Researcher: The target is a bacterial DUF4387 domain-containing protein, or possibly one domain of it, and the binder is an antibody Fv. These are the starting sequences, with residues numbered sequentially along each chain.

Target: MTKVRDVARYVRSKNAGPFWATLEIFCDTKEDYEKIKNSKVTARKIAELYNVDESKVKVFYVDNINVIKFSFPRSIPQGHKYENDMHFGQQYILLAETAL

Starting binder, heavy chain (HC) then light chain (LC): VH: EVQLVESGPALVKPTQTLTLTCSFSGFSLATSPVMASWIRQPPGKALEWLALIYISPTYEYITYSSSLKTRLTISKDTSKSQVVLTMTNMDPVDTATYYCARIDPDYDLVTEFFALWGRGTLVTVSS VL: QPVLTQPPSASGTPGQRVTISCSGSSSIMVLMTISWYQQVPGTAPKLLIYGDDQRPSGVPDRFSGSKSATSASLAISGLQSEDEADYYCAAYEPDSDDPHVFGGGTKLTVL

How does this design sit?

Modeller: It sits across strands and loops of the target, with target Phe19 and Trp20 near the centre. HC Met35, Tyr54 and Tyr61 cover the loop at target Gly17, Pro18 and Phe19. In the third heavy loop, Pro105, Tyr107, Val110 and Glu112 gather around Trp20, while Asp108 forms a salt bridge with target Lys56. On the light side, Leu31 lies against target Phe60, Val62 and Lys69, Tyr92 meets Trp20, and Glu93 and Asp95 face target lysines. Everything here is computed, not measured: the structures are models, and each change in binding is read from how a structure predictor rates that variant's interface.

Researcher: Step 1 is LC Asp95 to Ser, in the third light loop. Asp95 forms salt bridges with target Lys14 and Lys69, bonds to Thr22, and makes a backbone hydrogen bond to Lys14, though target Glu24 is a like charge nearby. Does this mutation reduce binding to the target?

Modeller: Yes, the predicted binding is reduced, so the parent stays as it was. The model gives no reliable placement for Ser95, so its contacts can't be read. A likely reason is charge: serine is neutral and can't replace salt bridges to two lysines.

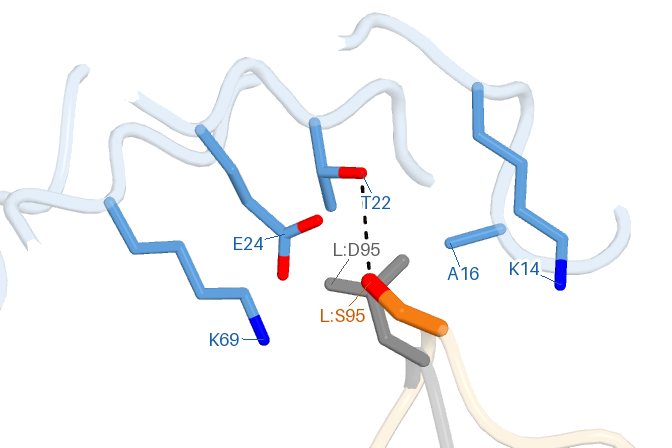
LC Asp95 to Ser, with target Lys14, Ala16, Thr22, Glu24 and Lys69; the old side chain is gray, the new one orange and the target blue. Dashes in these pictures mark polar contacts in a single prediction; the text follows the consensus of the predictions, so the two can differ.

Researcher: Step 2 pairs HC Ser56 to Arg, in the second heavy loop, with LC Ser27 to Gly, in the first light loop. HC Ser56 has no steady contact, and LC Ser27 only grazes target Val62 and Asn64. Do they tend to improve or spoil binding?

Modeller: Together they tend to spoil it, by prediction, and the parent is kept. Neither new residue is placed with confidence. The old contacts were too slight to explain the loss, and the pair can't be separated here.

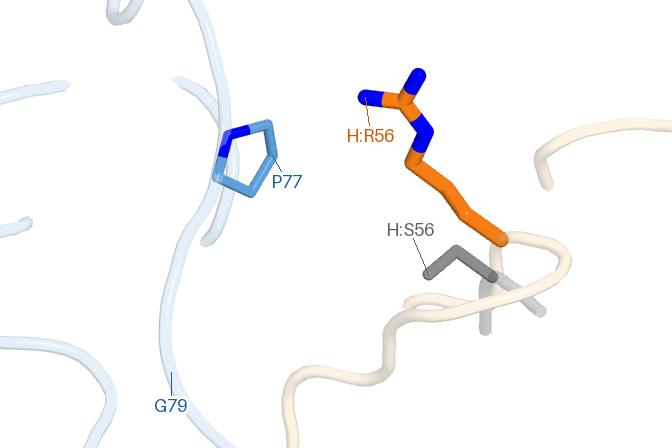
HC Ser56 to Arg, with target Pro77 and Gly79.

Researcher: Step 3 combines HC Tyr107 to Glu with LC Leu31 to Phe. Tyr107 packs against target Phe19, Trp20 and Pro73; Leu31 covers Phe60, Val62 and Lys69. What happens to binding?

Modeller: It probably deteriorates, so neither mutation is carried forward. The new contacts are unresolved. Glutamate puts a charge where an aromatic ring met nonpolar residues, which may be part of the problem, but the share due to Phe31 is unknown.

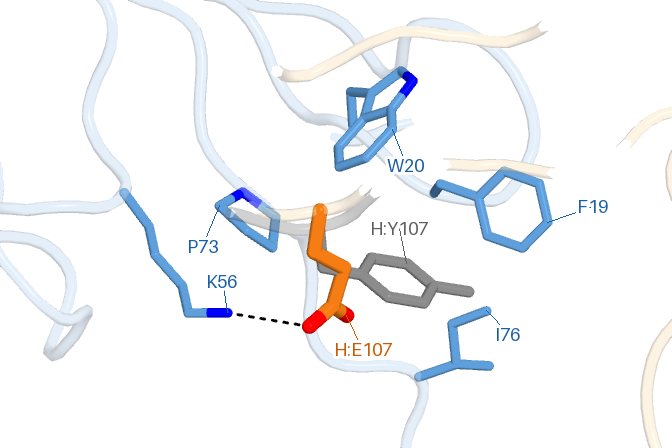
HC Tyr107 to Glu, with target Phe19, Trp20, Lys56, Pro73 and Ile76.

Researcher: In step 4, HC Thr58 becomes Gln and LC Asp95 becomes Gln. Thr58 just brushes target Gly79 and His80, while Asp95 still has its bonds to Lys14, Thr22 and Lys69. Is the pair tolerated without loss of affinity?

Modeller: No, a large loss of affinity is predicted, and the parent is unchanged. The model can't settle either glutamine. Like serine, glutamine lacks the charge that aspartate offers the lysines, though Gln58 may also contribute.

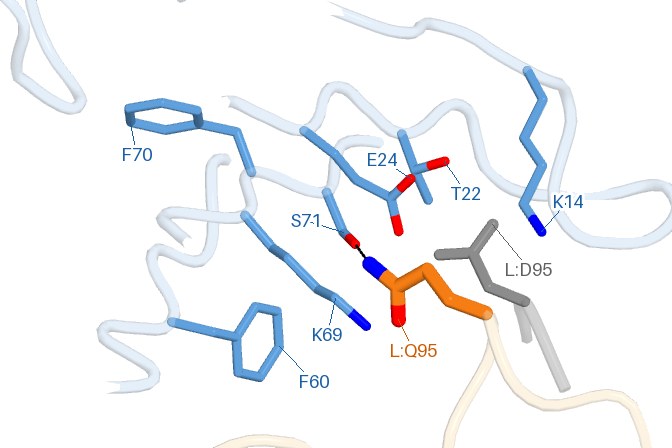
LC Asp95 to Gln, with target Lys14, Thr22, Glu24, Phe60, Lys69, Phe70 and Ser71.

Researcher: Step 5 is LC Ser27 to Tyr, alone. The serine makes only slight contact with target Val62 and Asn64. How does the variant compare with the parent?

Modeller: It is predicted to bind about as well, so the parent stays. Tyr27 now packs against target Ile65. That looks like a reasonable nonpolar contact, but at this edge it seems to add little.

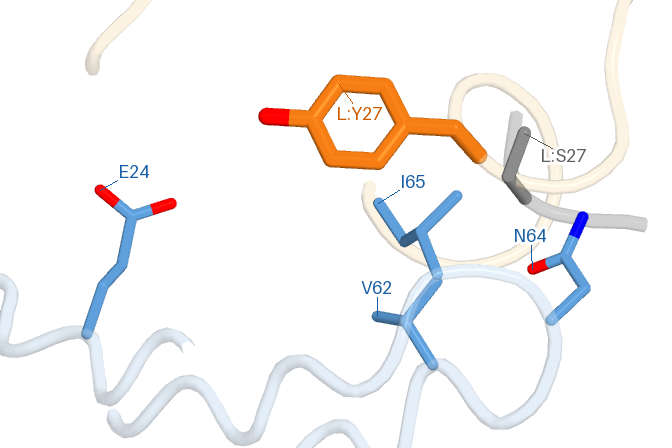
LC Ser27 to Tyr, with target Glu24, Val62, Asn64 and Ile65.

Researcher: Step 6 joins HC Tyr107 to Phe with LC Tyr92 to His. Tyr107 lies on target Phe19, Trp20 and Pro73; Tyr92 packs on Trp20 and hydrogen-bonds to it. Is binding impaired?

Modeller: Not at all; it's predicted to improve, and both mutations enter the parent. Phe107 keeps all three of its neighbours. His92 still packs on Trp20 but loses the hydrogen bond, and LC Pro94 now reaches Trp20 too. Losing a polar hydroxyl may suit the nonpolar patch under residue 107, but the two effects aren't separated.

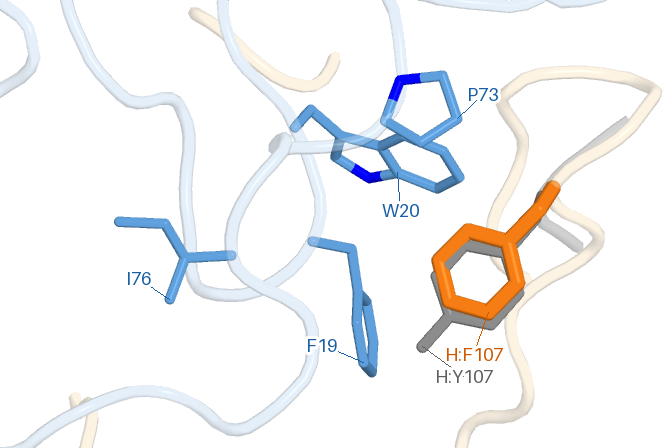
HC Tyr107 to Phe, with target Phe19, Trp20, Pro73 and Ile76.

Researcher: Step 7 is LC Thr33 to Ile, in the first light loop, where the threonine barely meets target Lys58. Does it reduce binding?

Modeller: No, the prediction is that it increases it, so Ile33 joins the parent. Ile33 packs on Lys58, probably because its larger nonpolar side chain can cover the lysine's carbon chain. HC Val110 also gains target Lys56 and Phe72, while HC Glu112 keeps its hydrogen bond to Trp20 but loses its packing on Phe19 and Trp20.

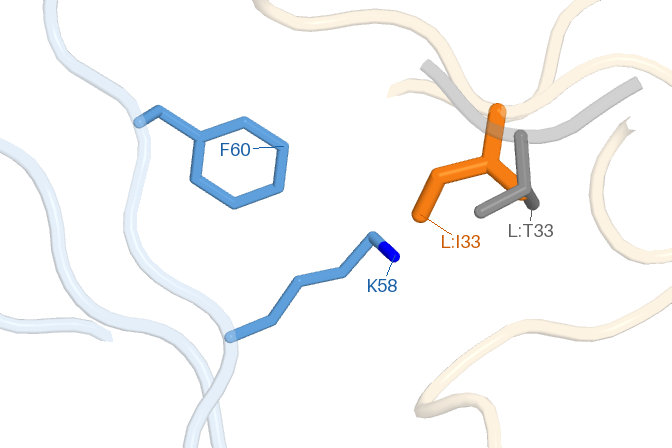
LC Thr33 to Ile, with target Lys58 and Phe60.

Researcher: Step 8 returns to LC Asp95 to Ser, now in this newer parent. Here Asp95 has a salt bridge with Lys69 but none with Lys14; its backbone bond to Lys14 and its contacts with Thr22 remain. Does the mutation improve or spoil binding?

Modeller: It seems to do neither, by prediction, and the parent keeps Asp95. Ser95 retains the backbone bond to Lys14 and hydrogen-bonds to Lys69. LC Glu93 now forms a salt bridge with Lys69, which may make up for the lost charge.

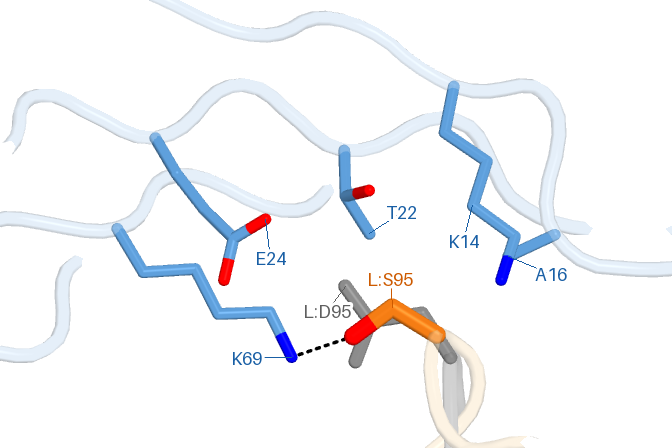
LC Asp95 to Ser in the newer parent, with target Lys14, Ala16, Thr22, Glu24 and Lys69.

Researcher: Step 9 is HC Phe107 to Leu. The phenylalanine packs on target Phe19, Trp20 and Pro73. What happens to binding?

Modeller: Binding probably stays level, and Phe107 remains in the parent. Leu107 holds Trp20 and Pro73 but gives up Phe19, while HC Tyr54 and Tyr59 pick up target Ile76. Leucine is still nonpolar, which may be why the swap costs little.

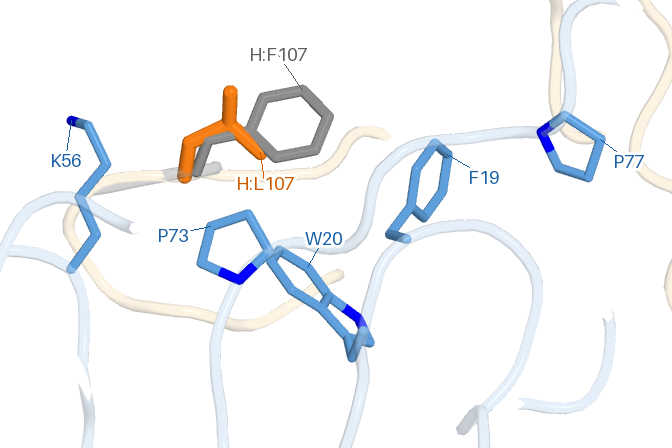
HC Phe107 to Leu, with target Phe19, Trp20, Lys56, Pro73 and Pro77.

Researcher: Step 10 is HC Ser56 to Gly, at a position with no steady target contact. Is it tolerated without loss of affinity?

Modeller: Yes, with predicted affinity about unchanged; the parent stays. Gly56 has no steady contact either, which fits a position where a small side chain does little.

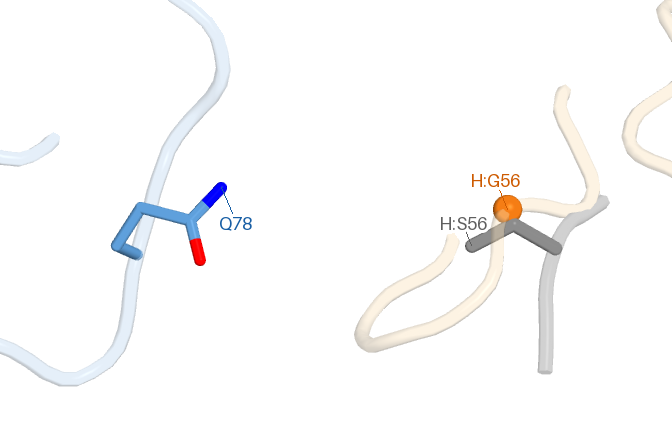
HC Ser56 to Gly, with target Gln78.

Researcher: Step 11 takes two residues of the third heavy loop: Asp106 to Asn and Glu112 to Met. Asp106 only skims target Trp20, and Glu112 hydrogen-bonds to it. How does the variant bind compared with the parent?

Modeller: Far more weakly, according to the prediction, so neither is kept. Both new residues lack a dependable placement. Methionine is nonpolar and a poor substitute in a hydrogen bond, which may matter, but Asn106 isn't ruled out.

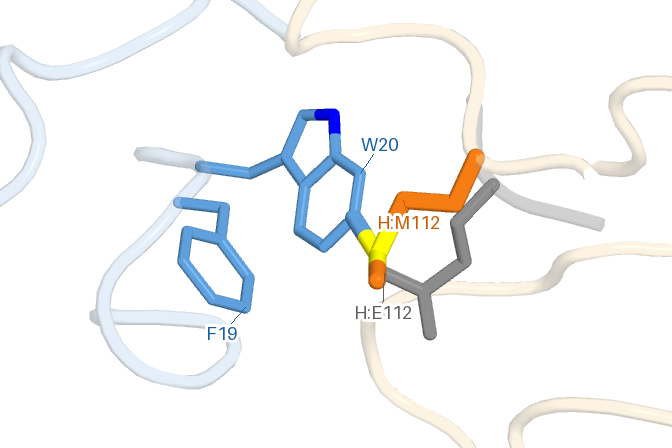
HC Glu112 to Met, with target Phe19 and Trp20.

Researcher: Step 12 pairs HC Pro33 to Asp, in the first heavy loop, with HC Asp106 to Gly. Pro33 has no steady contact, and Asp106 only skims Trp20. Is binding impaired?

Modeller: Yes, severely, by prediction, and the parent stands. The model is unsure of both new residues, and the old contacts don't explain so large a loss. Nor can it be assigned to one mutation.

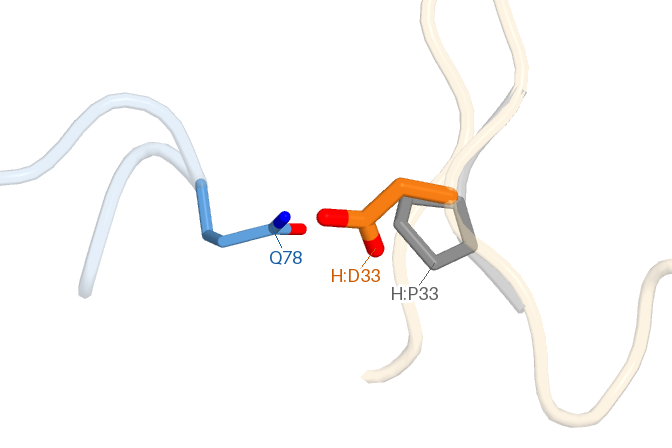
HC Pro33 to Asp, laid onto the earlier design's pose, with target Gln78.

Researcher: Step 13 changes HC Phe107 to Pro and HC Glu112 to Gln. Phe107 packs on Phe19, Trp20 and Pro73; Glu112 hydrogen-bonds to Trp20. Does this reduce binding?

Modeller: Yes, a large reduction is predicted, and the parent holds. No trustworthy contacts emerge. Proline offers less nonpolar surface than phenylalanine or leucine, a possible factor, though Gln112 may share the blame.

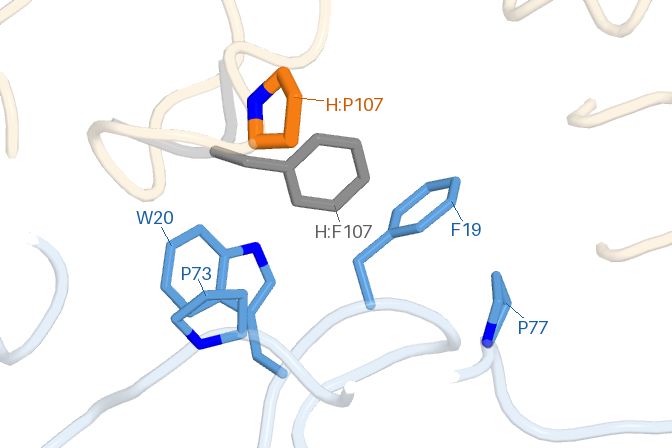
HC Phe107 to Pro, with target Phe19, Trp20, Pro73 and Pro77.

Researcher: Step 14 stays in the second heavy loop, with Tyr59 to Phe and Tyr61 to Met. Tyr59 touches target Pro18, Gln78 and Gly79; Tyr61 packs on Gly17 and Pro18. Do they improve or spoil binding?

Modeller: Neither, it seems: predicted binding is about the same, and both tyrosines stay in the parent. Phe59 shifts to target Ile76, while Met61 keeps Gly17 and Pro18. Both replacements are nonpolar enough to pack here, which may explain the balance.

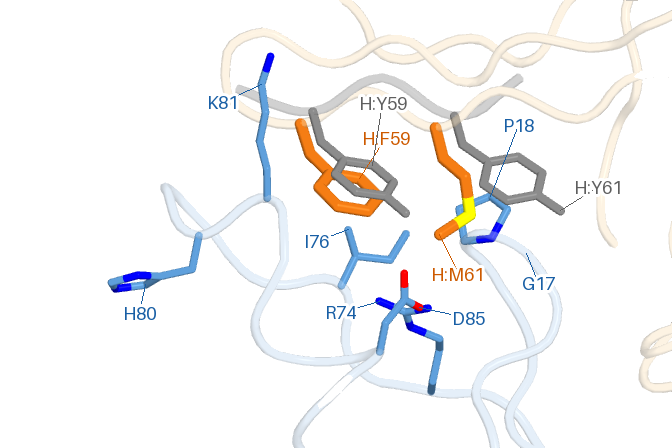
HC Tyr59 to Phe and Tyr61 to Met, with target Gly17, Pro18, Arg74, Ile76, His80, Lys81 and Asp85.

Researcher: Step 15 combines HC Tyr59 to Lys with LC Asp95 to Gly. Tyr59 again starts on Pro18, Gln78 and Gly79, and Asp95 on Lys14, Thr22 and Lys69. What happens to binding?

Modeller: Binding probably improves, and both mutations are carried forward. Lys59 packs against target Glu83, where opposite charges may help. Gly95 keeps only the backbone bond to Lys14. Elsewhere, HC Glu112 regains packing on Trp20, and LC Pro94 makes a backbone hydrogen bond to Lys69. The two contributions remain unseparated.

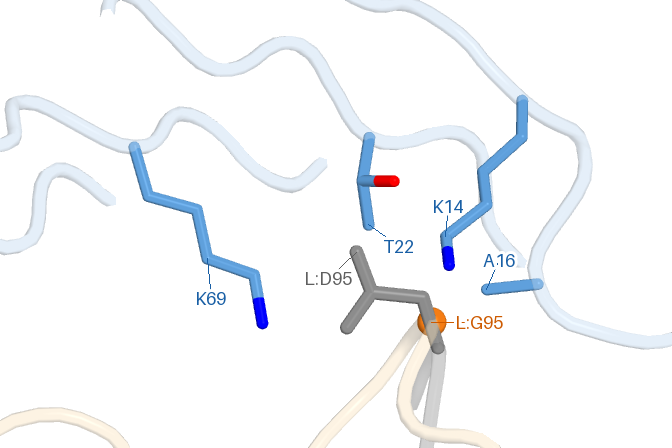
LC Asp95 to Gly, with target Lys14, Ala16, Thr22 and Lys69.

Researcher: Which design is best overall, then?

Modeller: The one from step 15, predicted to be far better than the start. It carries HC Tyr59 to Lys and Tyr107 to Phe, and LC Thr33 to Ile, Tyr92 to His and Asp95 to Gly.

Final binder: VH: EVQLVESGPALVKPTQTLTLTCSFSGFSLATSPVMASWIRQPPGKALEWLALIYISPTKEYITYSSSLKTRLTISKDTSKSQVVLTMTNMDPVDTATYYCARIDPDFDLVTEFFALWGRGTLVTVSS VL: QPVLTQPPSASGTPGQRVTISCSGSSSIMVLMIISWYQQVPGTAPKLLIYGDDQRPSGVPDRFSGSKSATSASLAISGLQSEDEADYYCAAHEPGSDDPHVFGGGTKLTVL

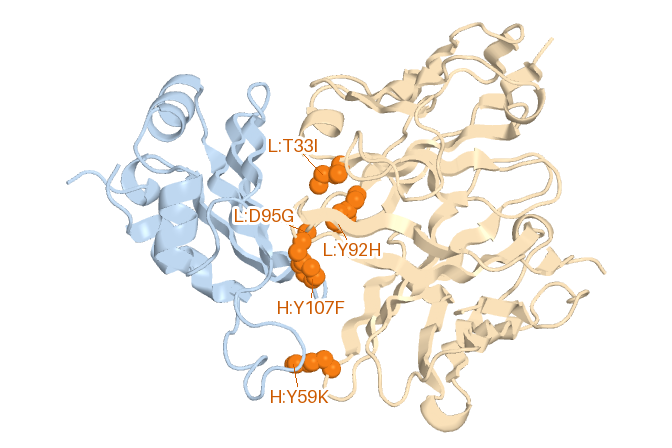
The whole final complex, with the target pale blue, the binder pale orange, and the side chains that differ from the start as orange spheres.

Researcher: What does this target want from a binder?

Modeller: The predictions favor a nonpolar centre with polar contacts around it. At HC 107, Phe or Leu suits target Trp20 and Pro73; steps with Glu or Pro there fare worse, though each includes a second mutation. HC Met35, Tyr54, Pro105 and Val110 fill out the contact with the Pro18 to Trp20 region, and HC 61 accepts Tyr or Met. LC 33 favors a nonpolar side chain such as Ile over Lys58, the clearest single gain.

Around that centre, HC Asp108 pairs with Lys56, and HC Glu112 is best left alone, since both steps that change it are predicted to lose heavily, with partners that may contribute. Lys at HC 59 can meet Glu83, but its own benefit is unproven. LC 95 depends on context: losing Asp hurts in the starting design, yet Ser is neutral later and Gly sits in the best design, where the backbone bond to Lys14 remains. Avoid putting a charge against the Trp20 patch, and be wary of changing HC Asp106, which appears in two heavy losses without being isolated. Whether any of these designs really binds is still unknown.